The only phenylalanine in this arsenate reductase from Gammaproteobacteria sits on a strand just ahead of the C-terminal helix. The binder modelled against that region is an antibody Fv, numbered sequentially along each chain. All structures and outcomes here are computed predictions, and none comes from an experiment.

Target: MPRKTMSATIIYHNPNCSKCRAALTLLQDKGIHADVIDYLVSTPDRHQIMTIINSGVAIEDLIRTHEDAWQALNINLHTASQDDLITAIIQHPNIMQRPIVLHQGLAFIARPPEKLLEIL

Starting Fv: VH: QVQLQESGAELMKPGASVKLSCKTSGYTFKKFYIEWLKQRPGHGLEWVGEIDPKSGSTKYNEKFKGRATFTADTSSNMAYMQLSSLTTEDSAIYYCARRPGNGYVPARYWGQGTSVTVSS VL: DIVMTQSPSSLSVSAGEKVTLSCKSSQSLLNYYFNIYFLAWYQQKPGQAPKLLIYGASNRLSGVPDRFTGSGSGTDFTLTISSVQAEDLAVYYCQNTLSPPLTFGAGTKLELK

Structure prediction before any mutation:
């Protein structure tokens, strides 16, 4: 059985993204230790992506459709299978939306970062 | 400051329709979901459904089977609920509430409620 | 639909007493990916909108007094108030937050003797 991750906070982060920096700063200001994942260096696996989407975050919202890598795939976001979309993210992590915050069993896209205040 | 201000009390006759409004301020309206809730004395709270103001996408509690209609006007930061074919069972306080929208995070910010009275 | 059943419907206690409010769901509220139960508790004081106290069955929001404790698993959940204060006079609701429709219990009214 998977071990329960109690009070763990994880942020999928791009250090060049201002909203990611703001979300991390807000967590730090609240005294919350977050495990920071630079998802462009440590690519999320299928289980990590499934964790995000099974908290009610739509897979379509995880894709940055303006990225060149996404457009080159020529995939229709609304007709493609969930598996195809997850595979696309794993193979091209720069298409993944950020920041993604997992906190005490809730997952959401912190855009704007102030959404974190809903659960802190 | 996040605020949801609901329209004033409504006195209605059976068979009529009512349209309730929820004026939002202090945040970027289209980035958060609006949900609607019904509260009758002695019956607690009922979830009526939700709307994503960005896309116009809605989900309804099946109990309200086509009688409830949610709309959102992003130019005025207004959310609306229309409830048709009123009966005395619809006499209640109706709340709008804001949710972060990309996860099942419970609502932290609520309107003050609108009283609807349906009497013959 | 997930049915939420709260008991008792009302409770009369003296200030300083410990109270335990029950909430039962018709099916498990477990989110398997987080291994956390998606259950929220709300407090509604007279004339006010509901106020969120607890999410994920046991996670207290900041600003909520630590005398409020949520617990439970599977289908059985409790809200415990360790030493009831005068300002805790309210109706308390639990809510399914696992899947729509996001159903509530009928509430437990807490009164002071």
């Amino acid at each position: 059985m998977p071990r329960k991750t109690m009070s763990a906070t994880i942020i999928y982060h791009n250090p060049n993204c201002s909203k990611c920096r703001a979300a991390l700063t807000l967590l730090q200001d609240k005294g919350i230790h977050a495990d920071v994942i630079d998802y462009l260096v440590s690519t999320p696996d299928r289980h990590q992506i499934m964790t995000i989407i099974n908290s009610g975050v739509a897979i379509e919202d995880l894709i940055r459709t303006h990225e060149d890598a996404w457009q080159a795939l020529n995939i229709n976001l609304h007709t493609a299978s969930q598996d195809d979309l997850i595979t696309a993210i794993i193979q091209h992590p720069n298409i993944m939306q950020r920041p993604i915050v997992l906190h005490q069993g809730l997952a959401f896209i912190a855009r704007p970062p102030e959404k974190l205040l809903e659960i802190l | 400051q996040v605020q949801l201000q609901e329209s004033g009390a409504e006195l209605m006759k059976p068979g009529a329709s009512v349209k309730l409004s929820c004026k939002t301020s202090g945040y970027t309206f289209k980035k958060f979901y609006i949900e609607w809730l019904k509260q009758r004395p002695g019956h607690g709270l009922e979830w009526v459904g939700e709307i994503d103001p960005k896309s116009g996408s809605t989900k309804y509690n099946e109990k309200f089977k086509g009688r409830a209609t949610f709309t959102a006007d992003t130019s005025s930061n207004m959310a609306y609920m229309q409830l048709s074919s009123l009966t005395t069972e619809d006499s209640a306080i109706y709340y709008c509430a804001r949710r972060p929208g990309n996860g099942y995070v419970p609502a932290r910010y609520w309107g003050q409620g609108t009283s609807v009275t349906v009497s013959s | 639909d997930i049915v939420m059943t709260q008991s008792p419907s009302s409770l009369s206690v003296s200030a300083g007493e410990k109270v335990t409010l029950s909430c039962k769901s018709s099916q498990s509220l477990l989110n398997y990916y987080f291994n956390i139960y998606f259950l929220a508790w709300y407090q509604q004081k007279p004339g006010q909108a509901p106020k969120l106290l607890i999410y994920g069955a046991s996670n207290r929001l900041s600003g909520v007094p630590d005398r409020f404790t949520g617990s439970g698993s599977g289908t059985d959940f409790t809200l415990t108030i360790s030493s009831v204060q005068a300002e805790d006079l309210a109706v308390y609701y639990c809510q399914n937050t696992l899947s729509p429709p996001l159903t509530f219990g009928a509430g437990t009214k807490l009164e002071l003797k």

The starting Fv is the first parent sequence, and the model cannot place it reliably on the target. The first candidate makes light-chain N31D and F38S in CDR-L1, where neither original residue has assignable contacts. The predicted consequence is impaired binding. The pose stays uncertain and offers no explanation.

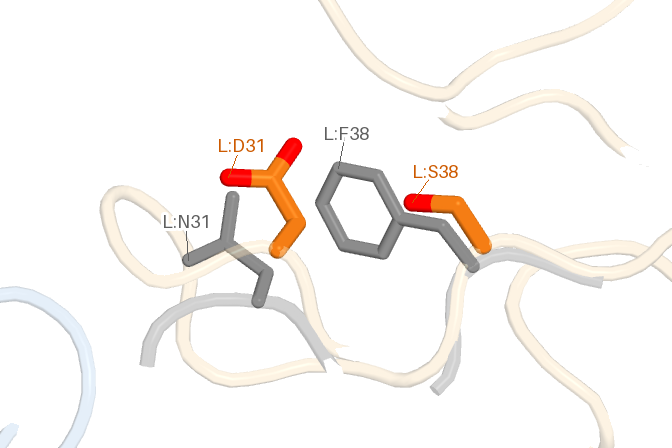
Light-chain N31D and F38S, with no target residue near enough to draw; close-ups show old side chains in gray, new ones in orange and target residues in blue. Throughout, dashed lines are the polar contacts of just the one model drawn; the text goes by what most predictions agree on, which may be fewer bonds.

The next candidate changes the same unplaced light-chain Phe38 on its own, as F38L. With this change the Fv is expected to bind more strongly, and it becomes the parent sequence. A credible pose emerges, with Leu38 just grazing target Leu106. A smaller side chain that is still hydrophobic may let the surrounding loops settle.

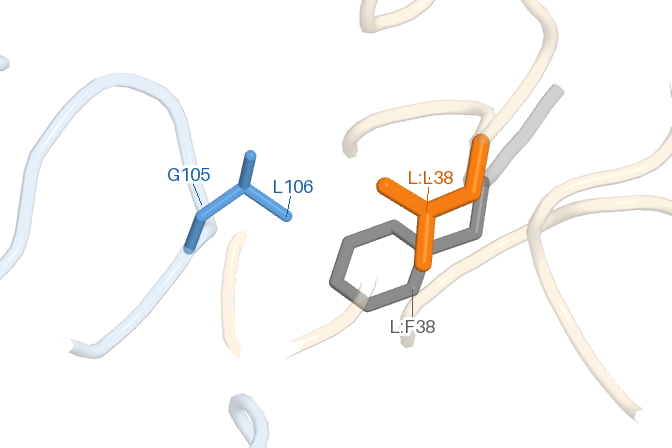
Light-chain F38L with target Gly105 and Leu106.

Heavy-chain G103T and Y104W, both in CDR-H3, come with light-chain F34D. Gly103 shares a backbone hydrogen bond with target Gly56, Tyr104 rests on target Ser55, Gly56 and Leu106, and Phe34 lies against target Thr51, Ser55, Leu102 and Gly105. The model suggests that affinity ends up far lower. The pose becomes unreliable, perhaps from added bulk in CDR-H3 or a charge on a largely nonpolar patch.

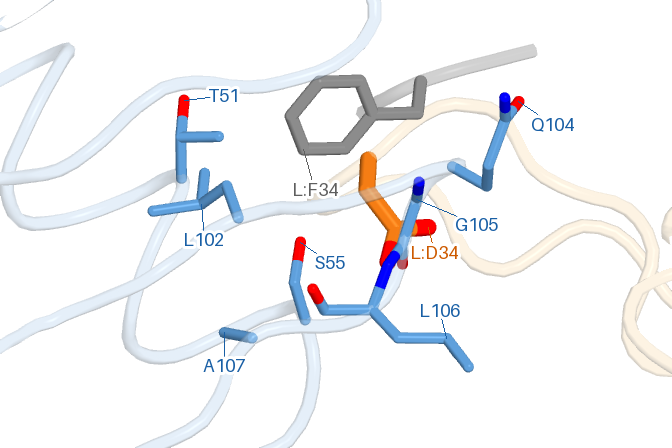
Light-chain F34D with target Thr51, Ser55, Leu102 and Gly105.

Another candidate combines heavy-chain R98G and P100Y with light-chain F34G. Arg98 forms a salt bridge with target Glu118, while Pro100 packs against target Lys115 and Glu118 and hydrogen-bonds to that lysine through its backbone. Phe34 covers the patch around target Gly105. This variant is predicted to lose much affinity. No dependable pose remains, plausibly because charge pairing, loop rigidity and packing are disturbed together.

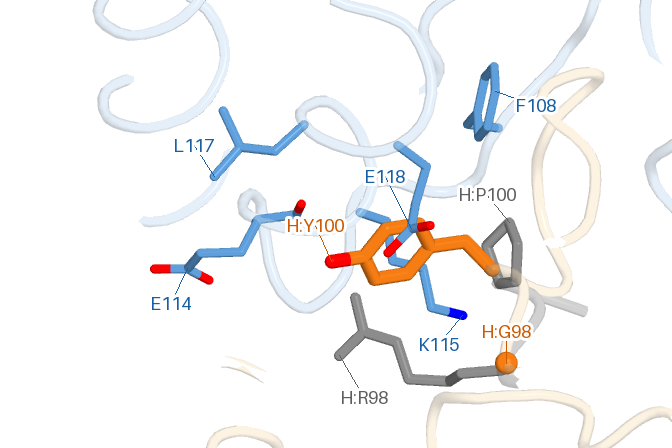
Heavy-chain R98G and P100Y with target Phe108, Lys115 and Glu118.

Heavy-chain S57F, at a CDR-H2 serine with no consistent contact, is paired with light-chain F34K on that same patch. Modelled binding is worse than that of the parent sequence. The placement is again uncertain. Lysine may suit the patch poorly, but the two changes cannot be separated.

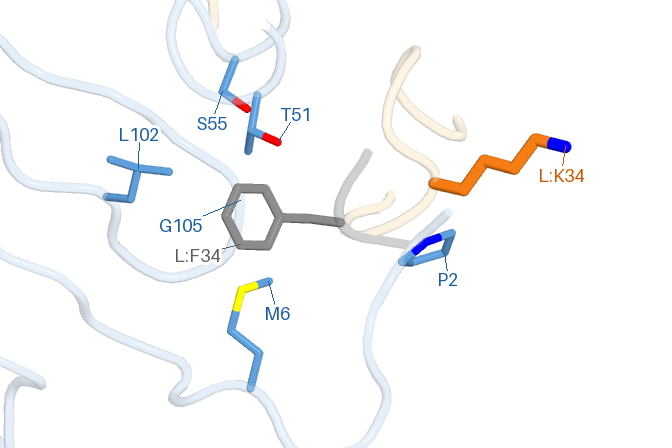
Light-chain F34K with target Thr51, Ser55, Leu102 and Gly105.

Light-chain S62W replaces a CDR-L2 serine whose backbone and side chain hydrogen-bond to the backbone of the target's terminal Leu120. What follows is a large predicted impairment. The model no longer settles on a pose. Tryptophan lacks the hydroxyl and probably crowds a close backbone approach.

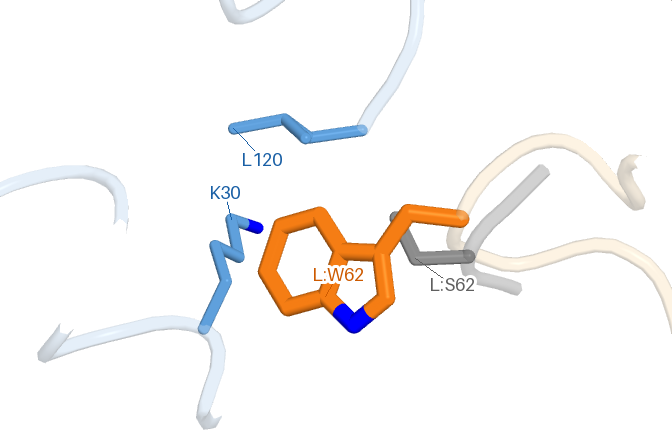
Light-chain S62W with target Lys30 and Leu120.

Heavy-chain K31Q joins light-chain F34T and I36H. Lys31, in CDR-H1, packs on target Pro112 and hydrogen-bonds through its backbone to target Lys115. Phe34 spans its usual patch, and Ile36 skims target Gln104 and Gly105. So changed, the Fv is expected to bind far more strongly, and all three changes carry forward.

Gln31 keeps the lysine's contacts, Thr34 retains only Gly105, and His36 packs on Gln104 and Gly105 while hydrogen-bonding to the Gln104 backbone. Elsewhere, heavy-chain Tyr104 leaves target Leu106, heavy-chain Val105 leaves target Ile119, and light-chain Tyr33 loses a hydrogen bond to target Asn54. A better polar fit to the loop, or less positive charge near Lys115, could explain the gain, though neither is isolated.

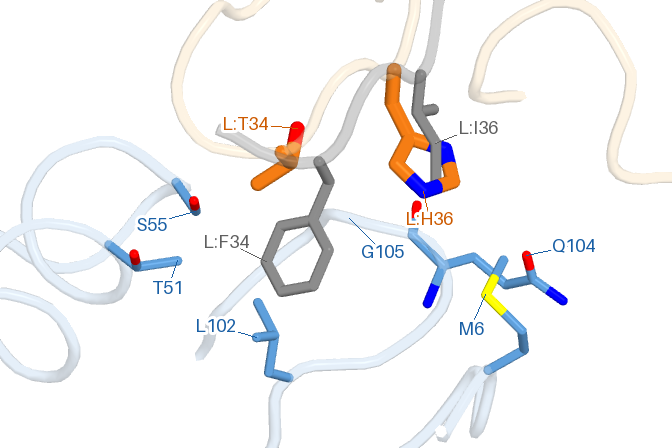
Light-chain F34T and I36H with target Thr51, Ser55, Gln104 and Gly105.

Light-chain Y55K changes a framework tyrosine that lies on target Gln104, Leu106 and Ile119 and hydrogen-bonds to the Ile119 backbone. The model puts affinity lower than before. Lys55 keeps its Ile119 contacts and hydrogen-bonds to Gln104, but leaves Leu106, and light-chain Leu61 slips off Ile119. The ring's broad hydrophobic cover seems worth more than the added polar bond.

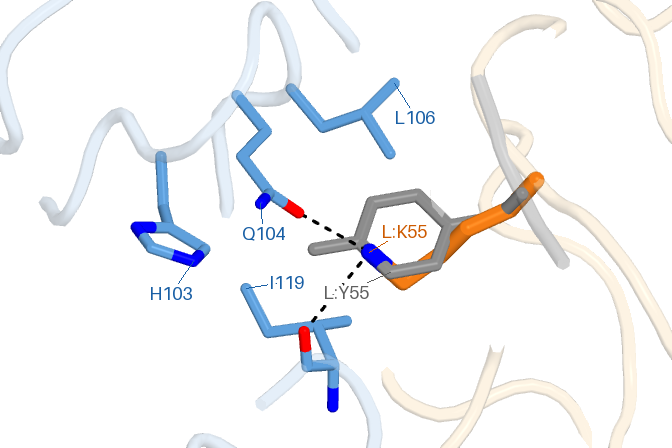
Light-chain Y55K with target Gln104, Leu106 and Ile119.

Heavy-chain R98K changes the salt-bridge partner of target Glu118. This variant is predicted to keep about the same affinity, and the parent sequence stands. Lysine preserves the bridge, although light-chain Tyr33 loses touch with target Thr51. Either positive side chain appears to serve.

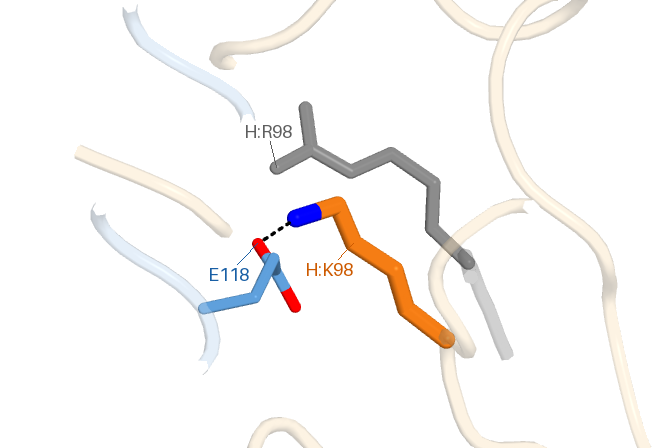
Heavy-chain R98K with target Glu118.

Light-chain N59L and L61F change CDR-L2, where Asn59 rests on target Gln104 and Leu61 on target Ile119. Computed binding is worse than that of the parent sequence. Leu59 stays on Gln104, but Phe61 only brushes target Glu118. Heavy-chain Tyr104 and Val105 regain their lost contacts, while heavy-chain Pro100 stops packing on target Lys115. The ring may shift the interface, or leucine may suit the polar glutamine poorly.

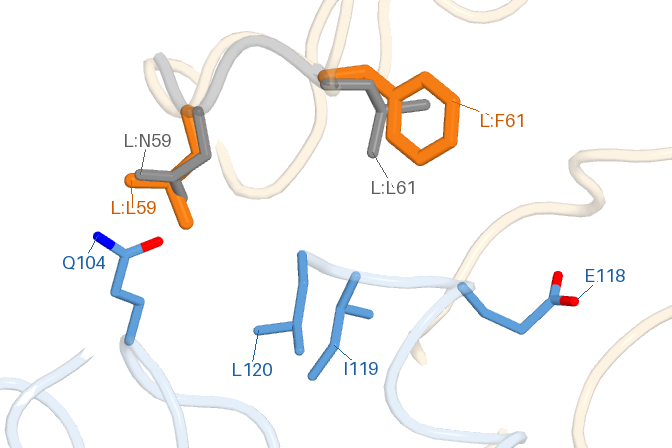
Light-chain N59L and L61F with target Gln104, Glu118 and Ile119.

Heavy-chain F32Y is combined with light-chain Y33W. Phe32 packs against target Lys115, and Tyr33 against Met50, Thr51 and Asn54 on a target helix. The predicted effect is enhanced binding, and this becomes the parent sequence. Tyr32 now also reaches target Pro112, and Trp33 extends to target His47. Both keep their earlier partners, so wider coverage by either or both is the likely reason.

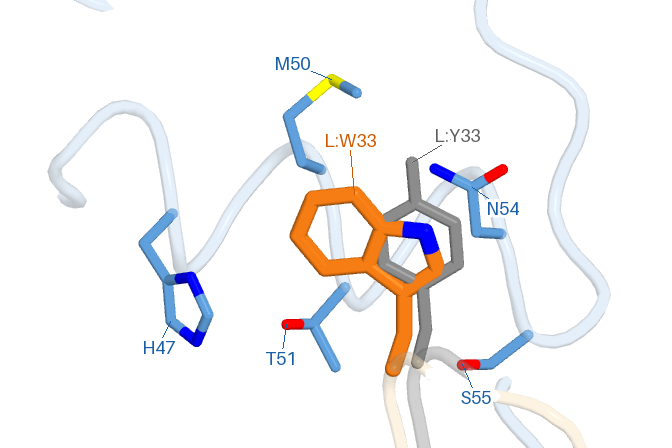
Light-chain Y33W with target His47, Met50, Thr51 and Asn54.

Heavy-chain Q31Y replaces the glutamine that packs on target Pro112 and hydrogen-bonds to target Lys115. The Fv is expected to bind about as strongly, so glutamine stays. Tyrosine makes the same contacts, and heavy-chain Asn102 gains packing on target Phe108. The hydrogen bond uses the binder's backbone, which may explain the tolerance.

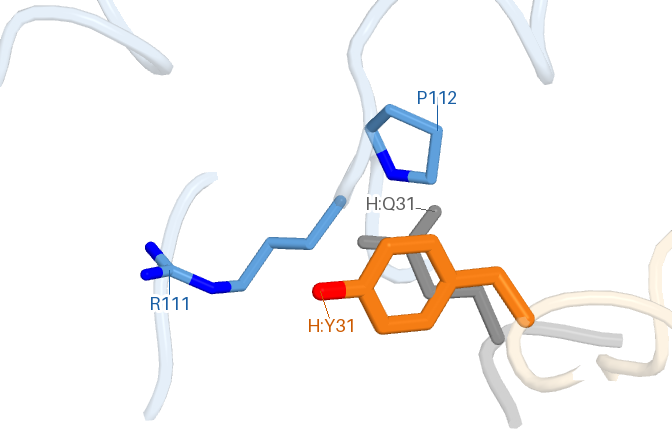
Heavy-chain Q31Y with target Arg111 and Pro112.

Light-chain L61I changes the leucine resting on target Ile119. The model leaves affinity about where it was, and leucine is retained. Ile61 lightly touches target Glu118, Ile119 and Leu120, and light-chain Ser62 loses its side-chain hydrogen bond to Leu120. Similar aliphatic bulk seems sufficient, and that bond alone may matter little.

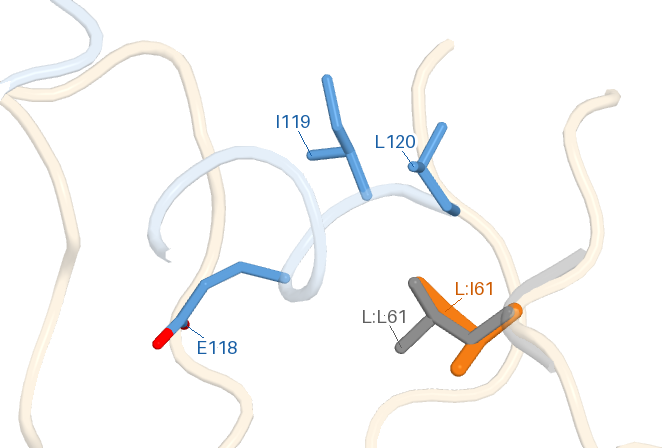
Light-chain L61I with target Glu118, Ile119 and Leu120.

Light-chain H36S removes the ring that packs on target Gln104 and Gly105 and hydrogen-bonds to the Gln104 backbone. This variant is predicted to hold roughly the same affinity and is not adopted. Ser36 merely grazes Gly105, which suggests that the histidine's contacts are dispensable and were not the main source of the earlier gain.

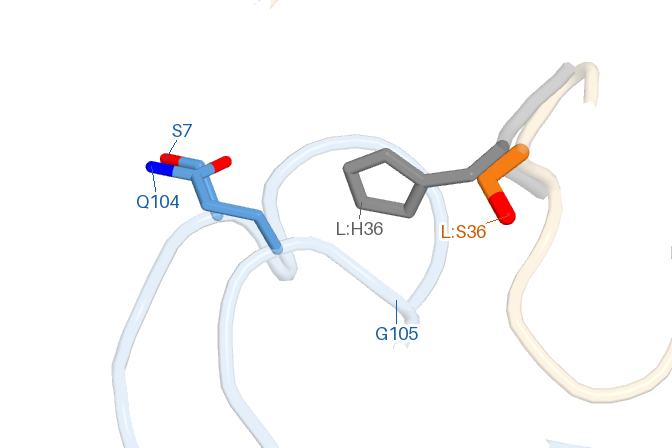
Light-chain H36S with target Gln104 and Gly105.

Heavy-chain P100D replaces the proline that packs on target Lys115 and Glu118 and forms a backbone hydrogen bond to the lysine. Modelled binding is far worse than that of the parent sequence. Asp100 still packs on Lys115 and gains a salt bridge to it, but loses the backbone bond and the Glu118 packing. Proline probably holds CDR-H3 in shape, and nearby Glu118 may repel aspartate.

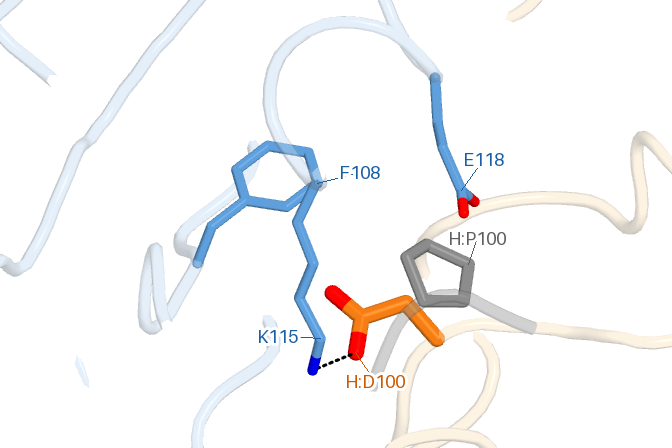
Heavy-chain P100D with target Phe108, Lys115 and Glu118.

Heavy-chain G103A and Y109H change CDR-H3, where Gly103 now only grazes target Gly56 and Tyr109 packs on target Glu118. The predicted result is enhanced binding, and both changes are kept. Ala103 lightly touches target Ser55, Gly56 and Leu106, while His109 makes only faint contact with Glu118. These contacts explain little, though alanine may stiffen the loop.

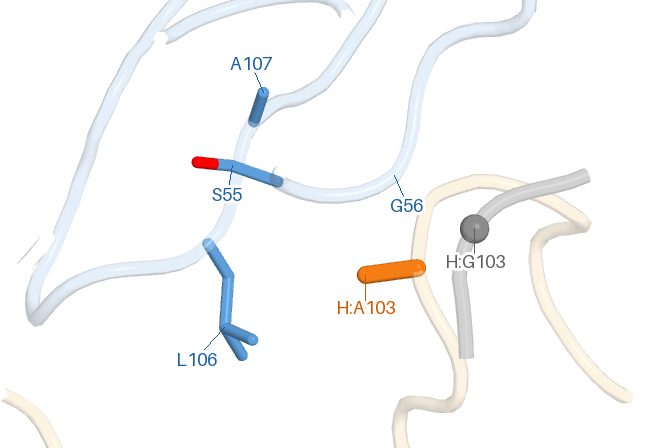
Heavy-chain G103A with target Ser55, Gly56 and Leu106.

That candidate is the best overall, with a confidently modelled interface and far better predicted binding than the start. It carries heavy-chain K31Q, F32Y, G103A and Y109H, and light-chain Y33W, F34T, I36H and F38L.

Final Fv: VH: QVQLQESGAELMKPGASVKLSCKTSGYTFKQYYIEWLKQRPGHGLEWVGEIDPKSGSTKYNEKFKGRATFTADTSSNMAYMQLSSLTTEDSAIYYCARRPGNAYVPARHWGQGTSVTVSS VL: DIVMTQSPSSLSVSAGEKVTLSCKSSQSLLNYWTNHYLLAWYQQKPGQAPKLLIYGASNRLSGVPDRFTGSGSGTDFTLTISSVQAEDLAVYYCQNTLSPPLTFGAGTKLELK

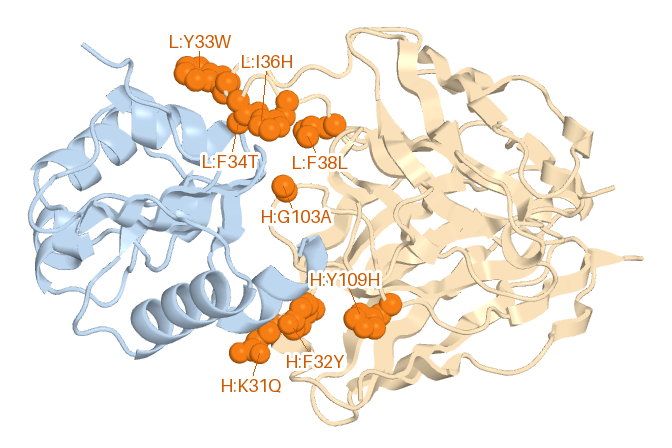
The final complex, with the target pale blue, the binder pale orange and side chains that differ from the start as orange spheres.

At the target's C-terminal helix, the predictions favor proline at heavy-chain 100 against Lys115 and Glu118, and arginine or lysine at heavy-chain 98 to pair with Glu118. They favor tyrosine at light-chain 55 across target Leu106 and Ile119, leucine or isoleucine at light-chain 61, and a small serine at light-chain 62 beside target Leu120. Target Phe108 is covered by heavy-chain Pro100, Asn102 and Val105, though the last two are never varied.

Toward the edges, the predictions favor leucine at light-chain 38 and, as a pair, heavy-chain Tyr32 by target Pro112 and light-chain Trp33 along the target helix from His47 to Asn54. Heavy-chain 31 and light-chain 36 tolerate quite different side chains. Light-chain 34 carries threonine in the best design, while aspartate, lysine and glycine there appear only in losing combinations. The clearest things to avoid are bulk at light-chain 62 and trading the fit of light-chain Tyr55 or heavy-chain Pro100 for a charged side chain, even one that gains a hydrogen bond or salt bridge.